Shaping a nanobody against a BrnT family toxin

The target was a bacterial toxin of the BrnT family. Its binding site spanned several strands, the neighboring loops and a helix.

Target sequence: MARLVTHGSFVWDEEKEAYNKQVHKIGFAEASQAFFDPNRVIAVDEAHSKIEERSFCIGKVGNRIATVRFTCRGSKIRIIGAGFWRKGRKLYEKKKKQN

The starting binder, a nanobody of 122 residues: QVQLVETGGGLVQPGGSLRLSCTASGFLVRDSIMYWVRQAPGKGLEWLSGIDDEGGSTSYARSVKGRFTISRDNAKNTLYLQMNSLQPDDTAVYFCVKLEVYQRGNEVNNYWGQGTQVTVSS

Here is the predicted structure of the unmutated complex.
Amino acid sequence: MARLVTHGSFVWDEEKEAYNKQVHKIGFAEASQAFFDPNRVIAVDEAHSKIEERSFCIGKVGNRIATVRFTCRGSKIRIIGAGFWRKGRKLYEKKKKQN
Amino acid sequence: QVQLVETGGGLVQPGGSLRLSCTASGFLVRDSIMYWVRQAPGKGLEWLSGIDDEGGSTSYARSVKGRFTISRDNAKNTLYLQMNSLQPDDTAVYFCVKLEVYQRGNEVNNYWGQGTQVTVSS
């Protein structure tokens, strides 16, 4: 049974967060910081949006660039996964230079 | 419609303090993710601090953590940034920003105020 945690505008599965912390070294509370980045990049995850549209938010978390997989439900943002992936960082840095 | 109006900027000496205000209309601050962003002369935008909706959880950029405090007064529909220990490199235009989330299309939009100038100079 999925157990959802609510943290302001953000919601997530507690067990998925625990796995994400272990494997990707970032929790979802920390990952939510990417949504505060005014230079964040939002991209659609069309390859895996079969039942529910999913997107990536690529933004600064501390000194690193996180890629955060999410979907919106009403006025809430459900975080599904997060990591510090090179592709996301390169996209972020490319977009910031163009601004 | 959404409007954000920043006030409280001005000239201050190094080590000084200022409190910025952002008065909102067209929405409830308590129901929104809100944050402060600045732009120093010749530089890009820098995220400073955010506050979530319902619970009011706050976050800070490393450059301002411990010196700046974000808060809100839901009765006045106003967001604040208390800035202490100001230094010359804090000189910038400061913007209040509202985060808006739409389920349709996973849209995450930002609305910006016009900004208020903060100048830290001896």
């Amino acid at each position: 049974m999925a157990r959802l945690v609510t943290h302001g505008s953000f919601v997530w599965d507690e067990e998925k967060e625990a796995y994400n912390k272990q494997v990707h070294k970032i929790g979802f509370a920390e990952a939510s910081q990417a949504f505060f980045d005014p230079n964040r990049v939002i991209a659609v995850d069309e390859a895996h949006s079969k039942i529910e549209e999913r997107s990536f938010c690529i933004g600064k978390v501390g000194n690193r660039i996180a890629t955060v997989r999410f979907t919106c439900r009403g006025s809430k943002i459900r975080i599904i996964g997060a990591g510090f992936w090179r592709k996301g960082r390169k996209l972020y840095e490319k977009k910031k230079k163009q601004n | 419609q959404v409007q954000l109006v920043e006030t409280g900027g001005g000239l201050v000496q190094p080590g000084g303090s200022l409190r910025l205000s952002c008065t909102a209309s067209g929405f409830l601050v308590r129901d929104s993710i809100m944050y402060w962003v600045r732009q120093a002369p010749g530089k890009g935008l820098e995220w400073l601090s955010g506050i979530d909706d319902e619970g009011g959880s706050t976050s800070y950029a490393r450059s301002v953590k411990g010196r700046f405090t974000i808060s809100r007064d839901n009765a006045k529909n106003t967001l604040y940034l208390q800035m202490n220990s100001l230094q010359p490199d804090d000189t910038a235009v400061y913007f209040c920003v509202k985060l808006e989330v739409y389920q349709r299309g996973n849209e995450v939009n930002n609305y910006w105020g016009q900004g208020t100038q903060v100048t830290v100079s001896s």

Numbering ran sequentially along each chain, not by an antibody scheme. Every structure and outcome was computed, so the effects on binding were presumably sensible estimates, never measurements.

At the start, the binder's CDR3 loop lay against the target from F70 to I77, while CDR1 and CDR2 reached target G8, S9, F36, R40 and K76. Framework residues covered target F36 and P38. Each trial changed the best design so far, the current lead, and was compared with it.

Trial 1, V101->I, ranked worse. The CDR3 valine had nestled against target C72, S75 and I77. Isoleucine added only a little bulk, yet the variant could not be placed reliably on the target, leaving the cause uncertain.

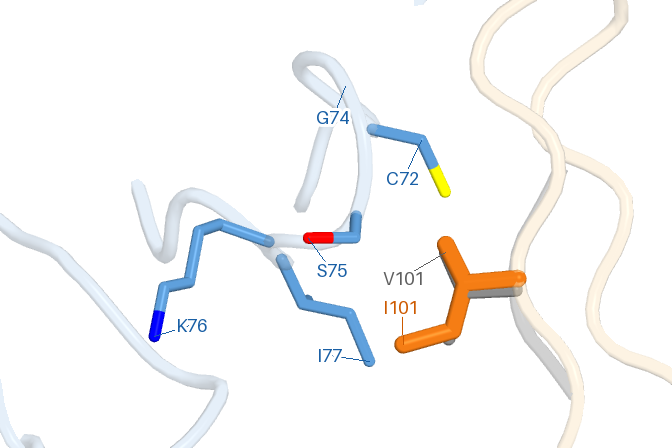
V101->I, with the old side chain in gray, the new one in orange, and target residues including C72, S75 and I77 in blue. Only one of the repeated predictions is pictured each time, with dashes for its possible hydrogen bonds; the text goes by what most predictions agree on, which may be fewer bonds.

Trial 2 combined Q103->N, G105->H and V108->W, and came out behind in the prediction. In CDR3, Q103 had hydrogen-bonded to the backbone of target G74, G105 had grazed target E53, and V108 had rested on target F70. No dependable pose emerged. A shortened amide or an oversized ring might have interfered, but the effects were not separable.

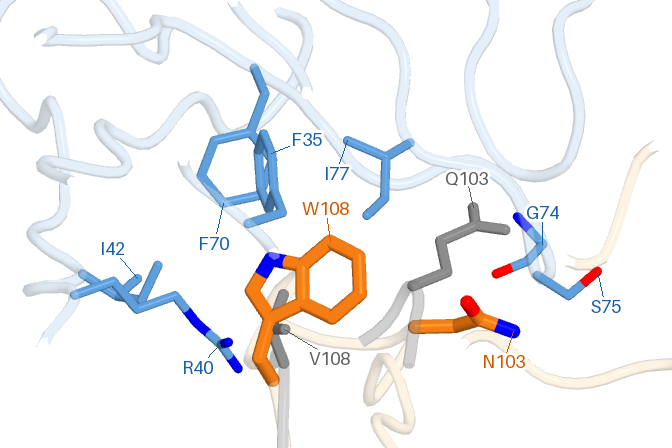
V108->W and Q103->N, laid onto the earlier pose, near target F35, F70 and G74.

Trial 3, S57->D, ranked about level with the current lead and was not kept. The CDR2 serine had only brushed target H7, and aspartate found no lasting partner, suggesting that little depended on this side chain.

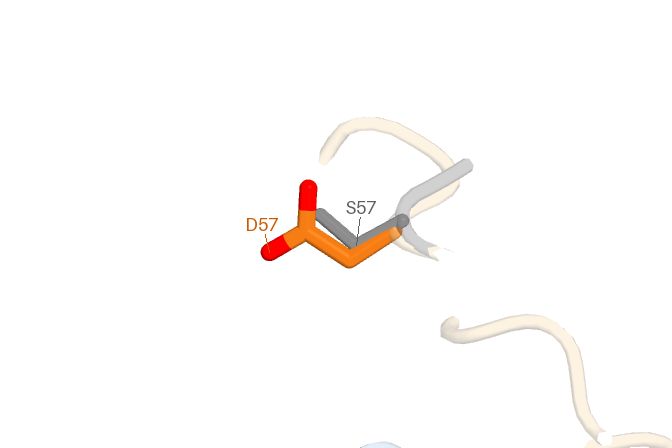
S57->D, with the old binder laid onto the new pose and no target residue close enough to draw.

Trial 4, N106->L, was expected to reduce affinity. This CDR3 asparagine had hydrogen-bonded to target S55 and T71 and to the backbone of target E53 and C72. Leucine offered similar size but no side-chain hydrogen bonding, which plausibly explained why the variant had no convincing placement.

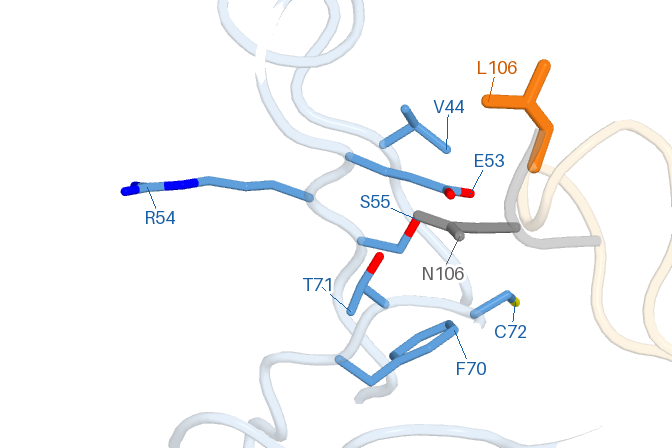
N106->L among target E53, S55, T71 and C72.

In trial 5, Y35->K, D52->F and D53->N together scored below the current lead. Y35 in CDR1 had leaned on target F36 and hydrogen-bonded to target R40. In CDR2, D52 had met target G8, while D53 had skimmed target S9 and K76. The new pose was uncertain. Lysine beside the target's arginine might have been repelled, though no replacement was isolated.

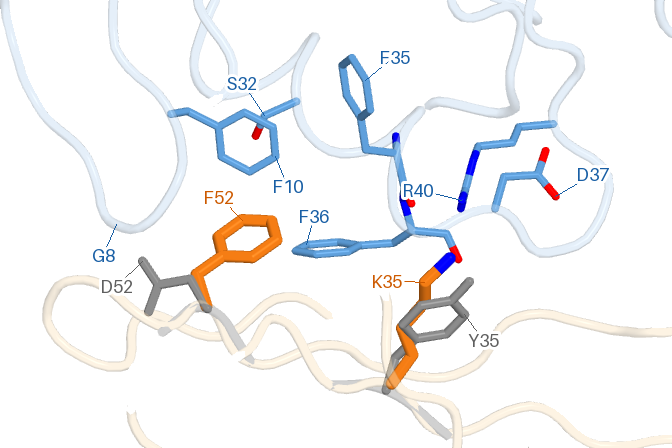
D52->F and Y35->K, laid onto the earlier pose, near target G8, F36 and R40.

Trial 6 paired L99->F with N106->V and ranked worse. L99 in CDR3 had made only glancing contact with target F35 and R40, whereas N106 had held the polar network around target S55 and T71. No pose was trustworthy. Losing the amide again seemed a likely contributor, although the phenylalanine could also have mattered.

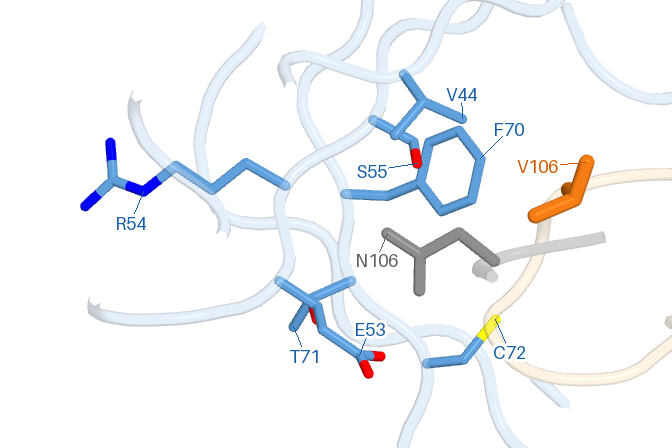
N106->V beside target E53, S55, T71 and C72.

With L99->E, trial 7 came out behind in the prediction. The leucine's light touch on target F35 and R40 gave way to an unresolved binding mode. Glutamate might have paired with that arginine, but partly burying a charge perhaps cost more.

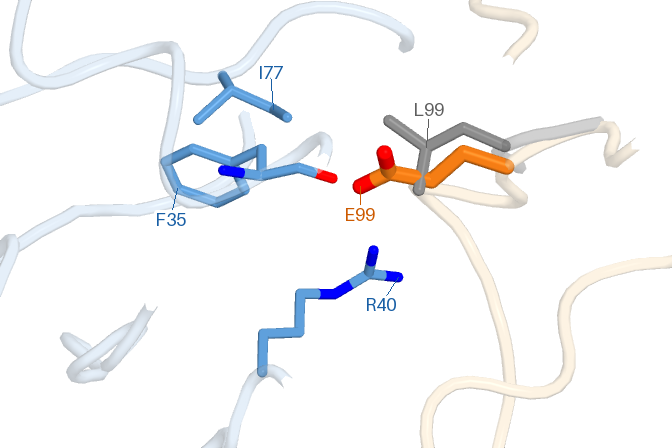
L99->E, laid onto the earlier pose, near target F35, R40 and I77.

Trial 8, L99->W, also scored below the current lead, and no reliable complex was modelled. With both a charge and larger rings faring poorly, the space beside target F35 and R40 appeared to suit a moderate aliphatic side chain.

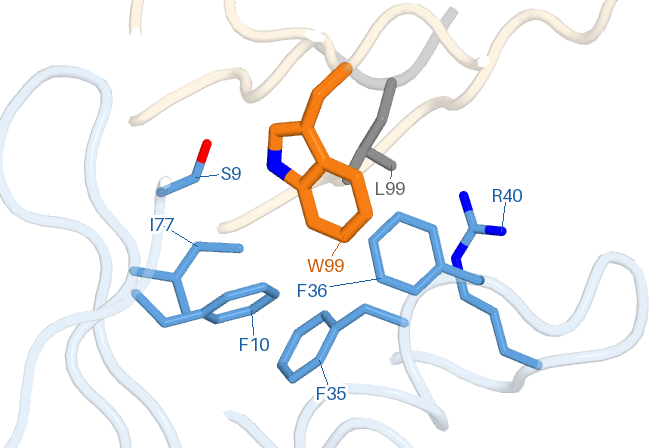
L99->W among target F35, F36, R40 and I77.

Trial 9 brought G105->E and V108->M, a pair expected to reduce affinity. Glutamate put a negative charge where glycine had approached target E53, and flexible methionine replaced the compact valine on target F70. Either could have hurt, and without a credible pose neither explanation was confirmed.

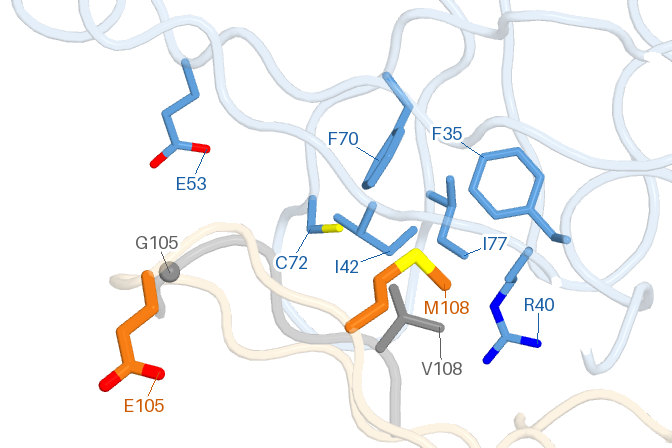
V108->M and G105->E near target I42, E53 and F70.

Trial 10, I33->L with D52->G, left the ranking essentially unchanged and was set aside. Leucine in CDR1 preserved the isoleucine's contact with target S9, while glycine gave up the aspartate's contact with target G8. That contact seemed dispensable in this setting.

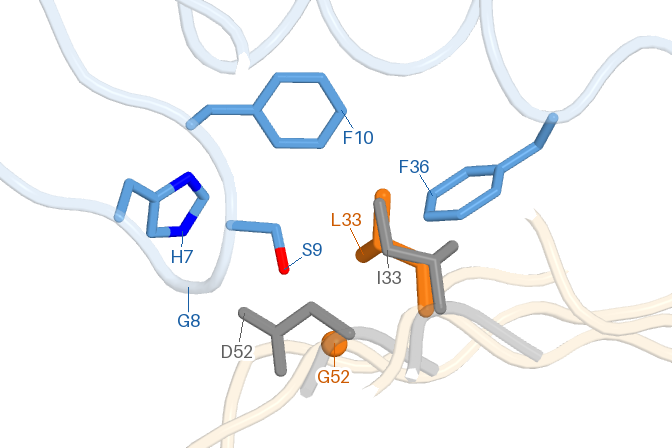
I33->L and D52->G beside target G8, S9 and F10.

In trial 11, Q103->S and N106->E ranked worse. Both original amides had hydrogen-bonded to the target backbone, and the variant had no well-defined placement. Serine was perhaps too short to reach target G74, while glutamate could not donate side-chain hydrogen bonds and may have repelled target E53.

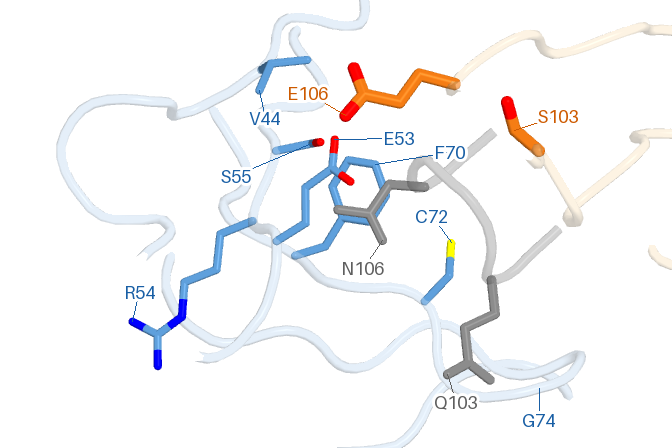
N106->E and Q103->S, laid onto the earlier pose, near target E53, S55, C72 and G74.

Trial 12, E107->Q, came out ahead in the prediction and became the current lead. This CDR3 position scarcely reached target C72 before or after, so the contacts did not explain the gain. Removing a negative charge from a loop near target E53 was one possible reason.

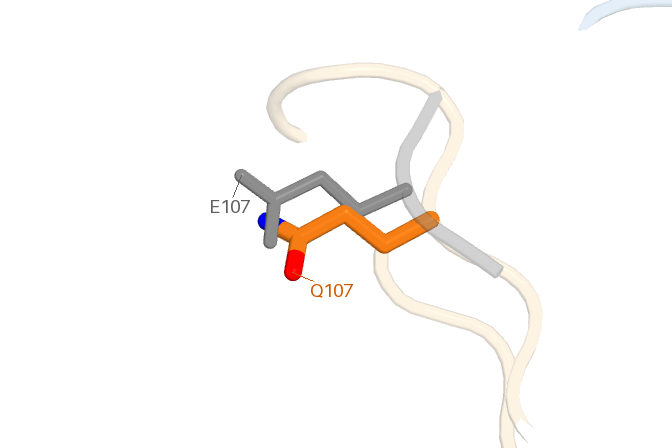
E107->Q, with no target residue close enough to draw.

Trial 13 introduced D52->Y and G105->R, and was expected to enhance affinity. In the current lead, D52 had formed a salt bridge with target K76. Tyrosine instead lay against target H7, F10 and F36 and hydrogen-bonded to target S32 and Q33, a plausible match for an aromatic patch with a polar rim. Arginine, like glycine, only grazed target E53.

The pose shifted as well. Binder I33 gained contact with target F10 and F36, binder Y35 traded hydrogen bonding with target S9 for target R40, and binder V37 left target F36. Both replacements were carried forward alongside Q107.

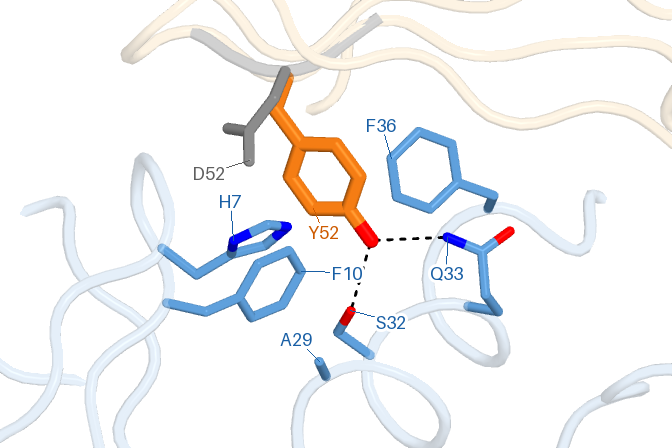
D52->Y, with the old binder laid onto the new pose, among target H7, F10, S32, Q33 and F36.

Trial 14, Y52->D, scored far below the current lead. Aspartate settled against target G8 and S9 and hydrogen-bonded to the latter. Binder D53 gained a salt bridge to target K76, and binder W47 a hydrogen bond to the backbone of target F36. These apparently did not make up for the lost aromatic packing, so the tyrosine mattered in this background.

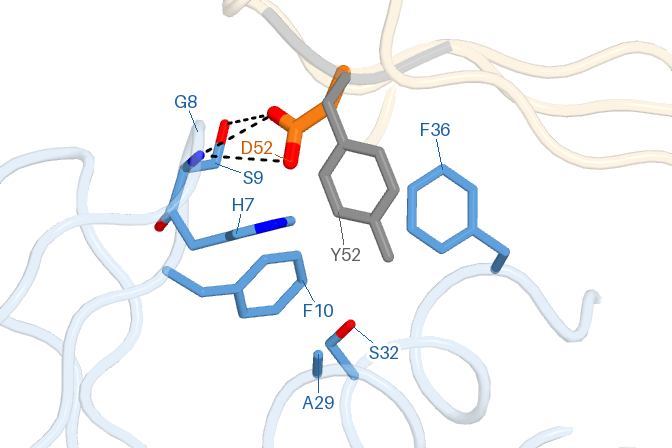
Y52->D near target H7, G8, S9, F10 and F36.

Trial 15 joined D53->R to V101->I and ranked far worse. D53 had touched target G8 and hydrogen-bonded to target S9, while V101 had sat against target C72, S75 and I77. The variant could not be positioned with confidence. Added bulk, or a positive charge near target K76, might have been hard to accommodate in this version of the binder.

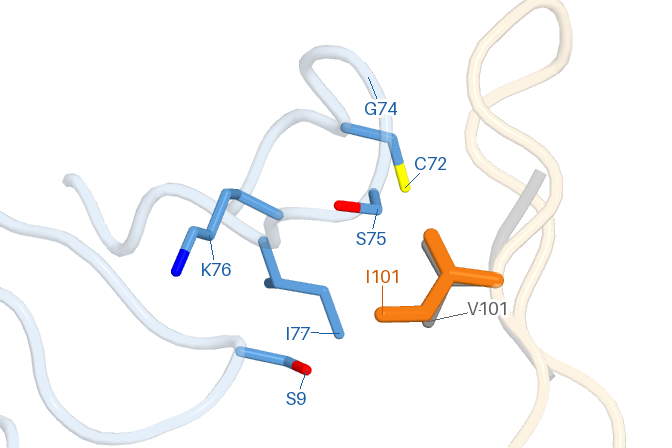
V101->I beside target C72, S75, K76 and I77.

In trial 16, Y35->Q and R105->K came out about even with the current lead, which stayed. Glutamine kept contact with target F36 but lost the hydrogen bond to target R40. Lysine had no consistent partner, and binder N106 lost its packing against target C72. An aromatic ring at binder position 35 thus seemed optional here.

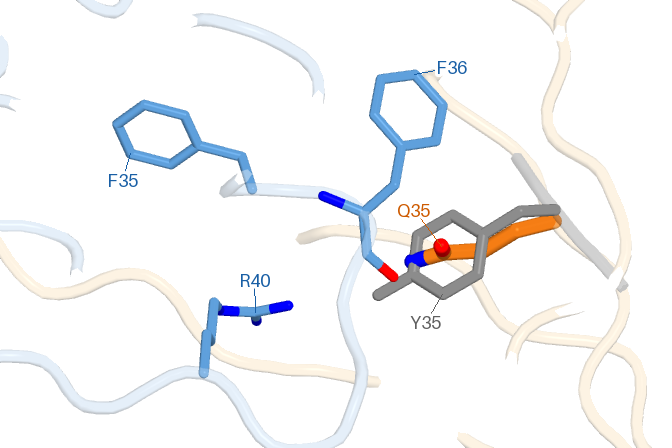
Y35->Q beside target F35, F36 and R40.

Trial 17 made I33->L, Y52->D and R105->G, scored about the same as the current lead, and was not adopted. Leucine retained the contacts with target S9, F10 and F36. Aspartate again turned to target G8 and S9, while binder D53 loosened its hold on target S9 and paired with target K76. The large penalty of Y52->D alone had vanished, which the contacts did not explain.

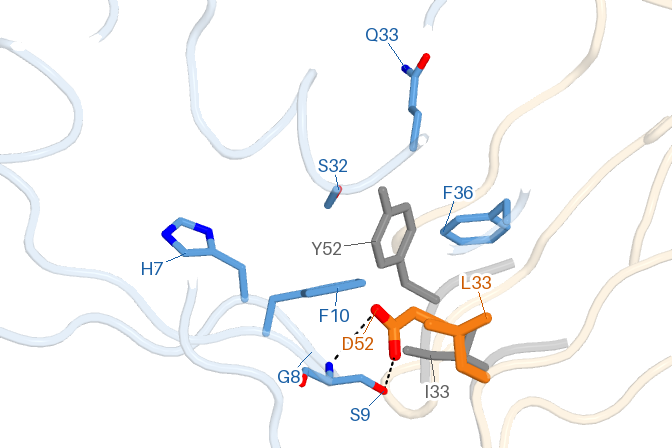
Y52->D and I33->L near target G8, S9, F10 and F36.

Trial 18 combined Y52->D, D53->R and V101->I, and ranked better, becoming the current lead. D52 left the aromatic patch to hydrogen-bond with target S9. R53 kept contact with target G8 and S9 and added hydrogen bonding to target S75, despite the like charge of target K76 nearby. I101 extended the valine's contacts to that same lysine. Elsewhere, binder G55 formed a backbone hydrogen bond with target G8, binder N106 switched to its backbone to bond with target S55, and binder L45 lost its bond to target N39.

These same replacements had fared far worse when split between trials 14 and 15. Perhaps the smaller, negative D52 gave its arginine neighbor room and charge compensation, but the gain belonged to the combination.

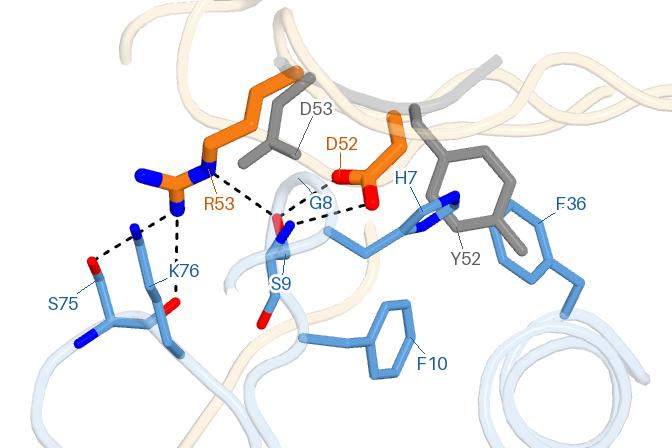
Y52->D and D53->R among target G8, S9, S75 and K76.

That variant was the best overall: QVQLVETGGGLVQPGGSLRLSCTASGFLVRDSIMYWVRQAPGKGLEWLSGIDREGGSTSYARSVKGRFTISRDNAKNTLYLQMNSLQPDDTAVYFCVKLEIYQRRNQVNNYWGQGTQVTVSS

It differed from the start by D53->R, V101->I, G105->R and E107->Q, and ranked far better, with a confidently predicted interface.

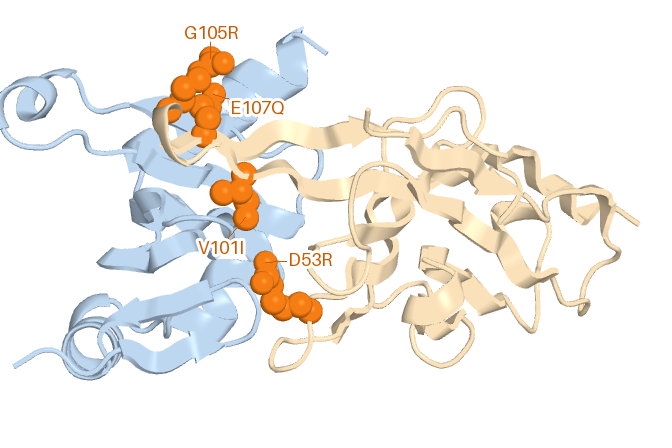
The whole final complex, with the target in pale blue, the binder in pale orange and the side chains that differed from the start as orange spheres.

Taken together, the predictions favored a binder that covered target F36 and P38 with hydrophobic surface, supplied by I33, Y35 and framework V37, L45, W47 and W112, and that offered hydrogen bonds to target R40 through Y35, N109 and N110. In CDR3 they favored asparagine at 106, neutral glutamine over glutamate at 107, and leucine at 99. Binder Q103 and V108 also stayed, though they were only ever changed alongside other positions. Variants with a hydrophobic or acidic residue at 106, an acidic or aromatic one at 99, or a larger one at 108 all fell behind, making these the choices to avoid.

Binder positions 52, 53 and 101 were best chosen as a set. The predictions supported Y52 on the target's aromatic patch together with D53 and V101, and preferred D52, R53 and I101, which linked target G8 and S9 with the target stretch from S75 to I77. They strongly disfavored making just the first of those replacements, or just the other two.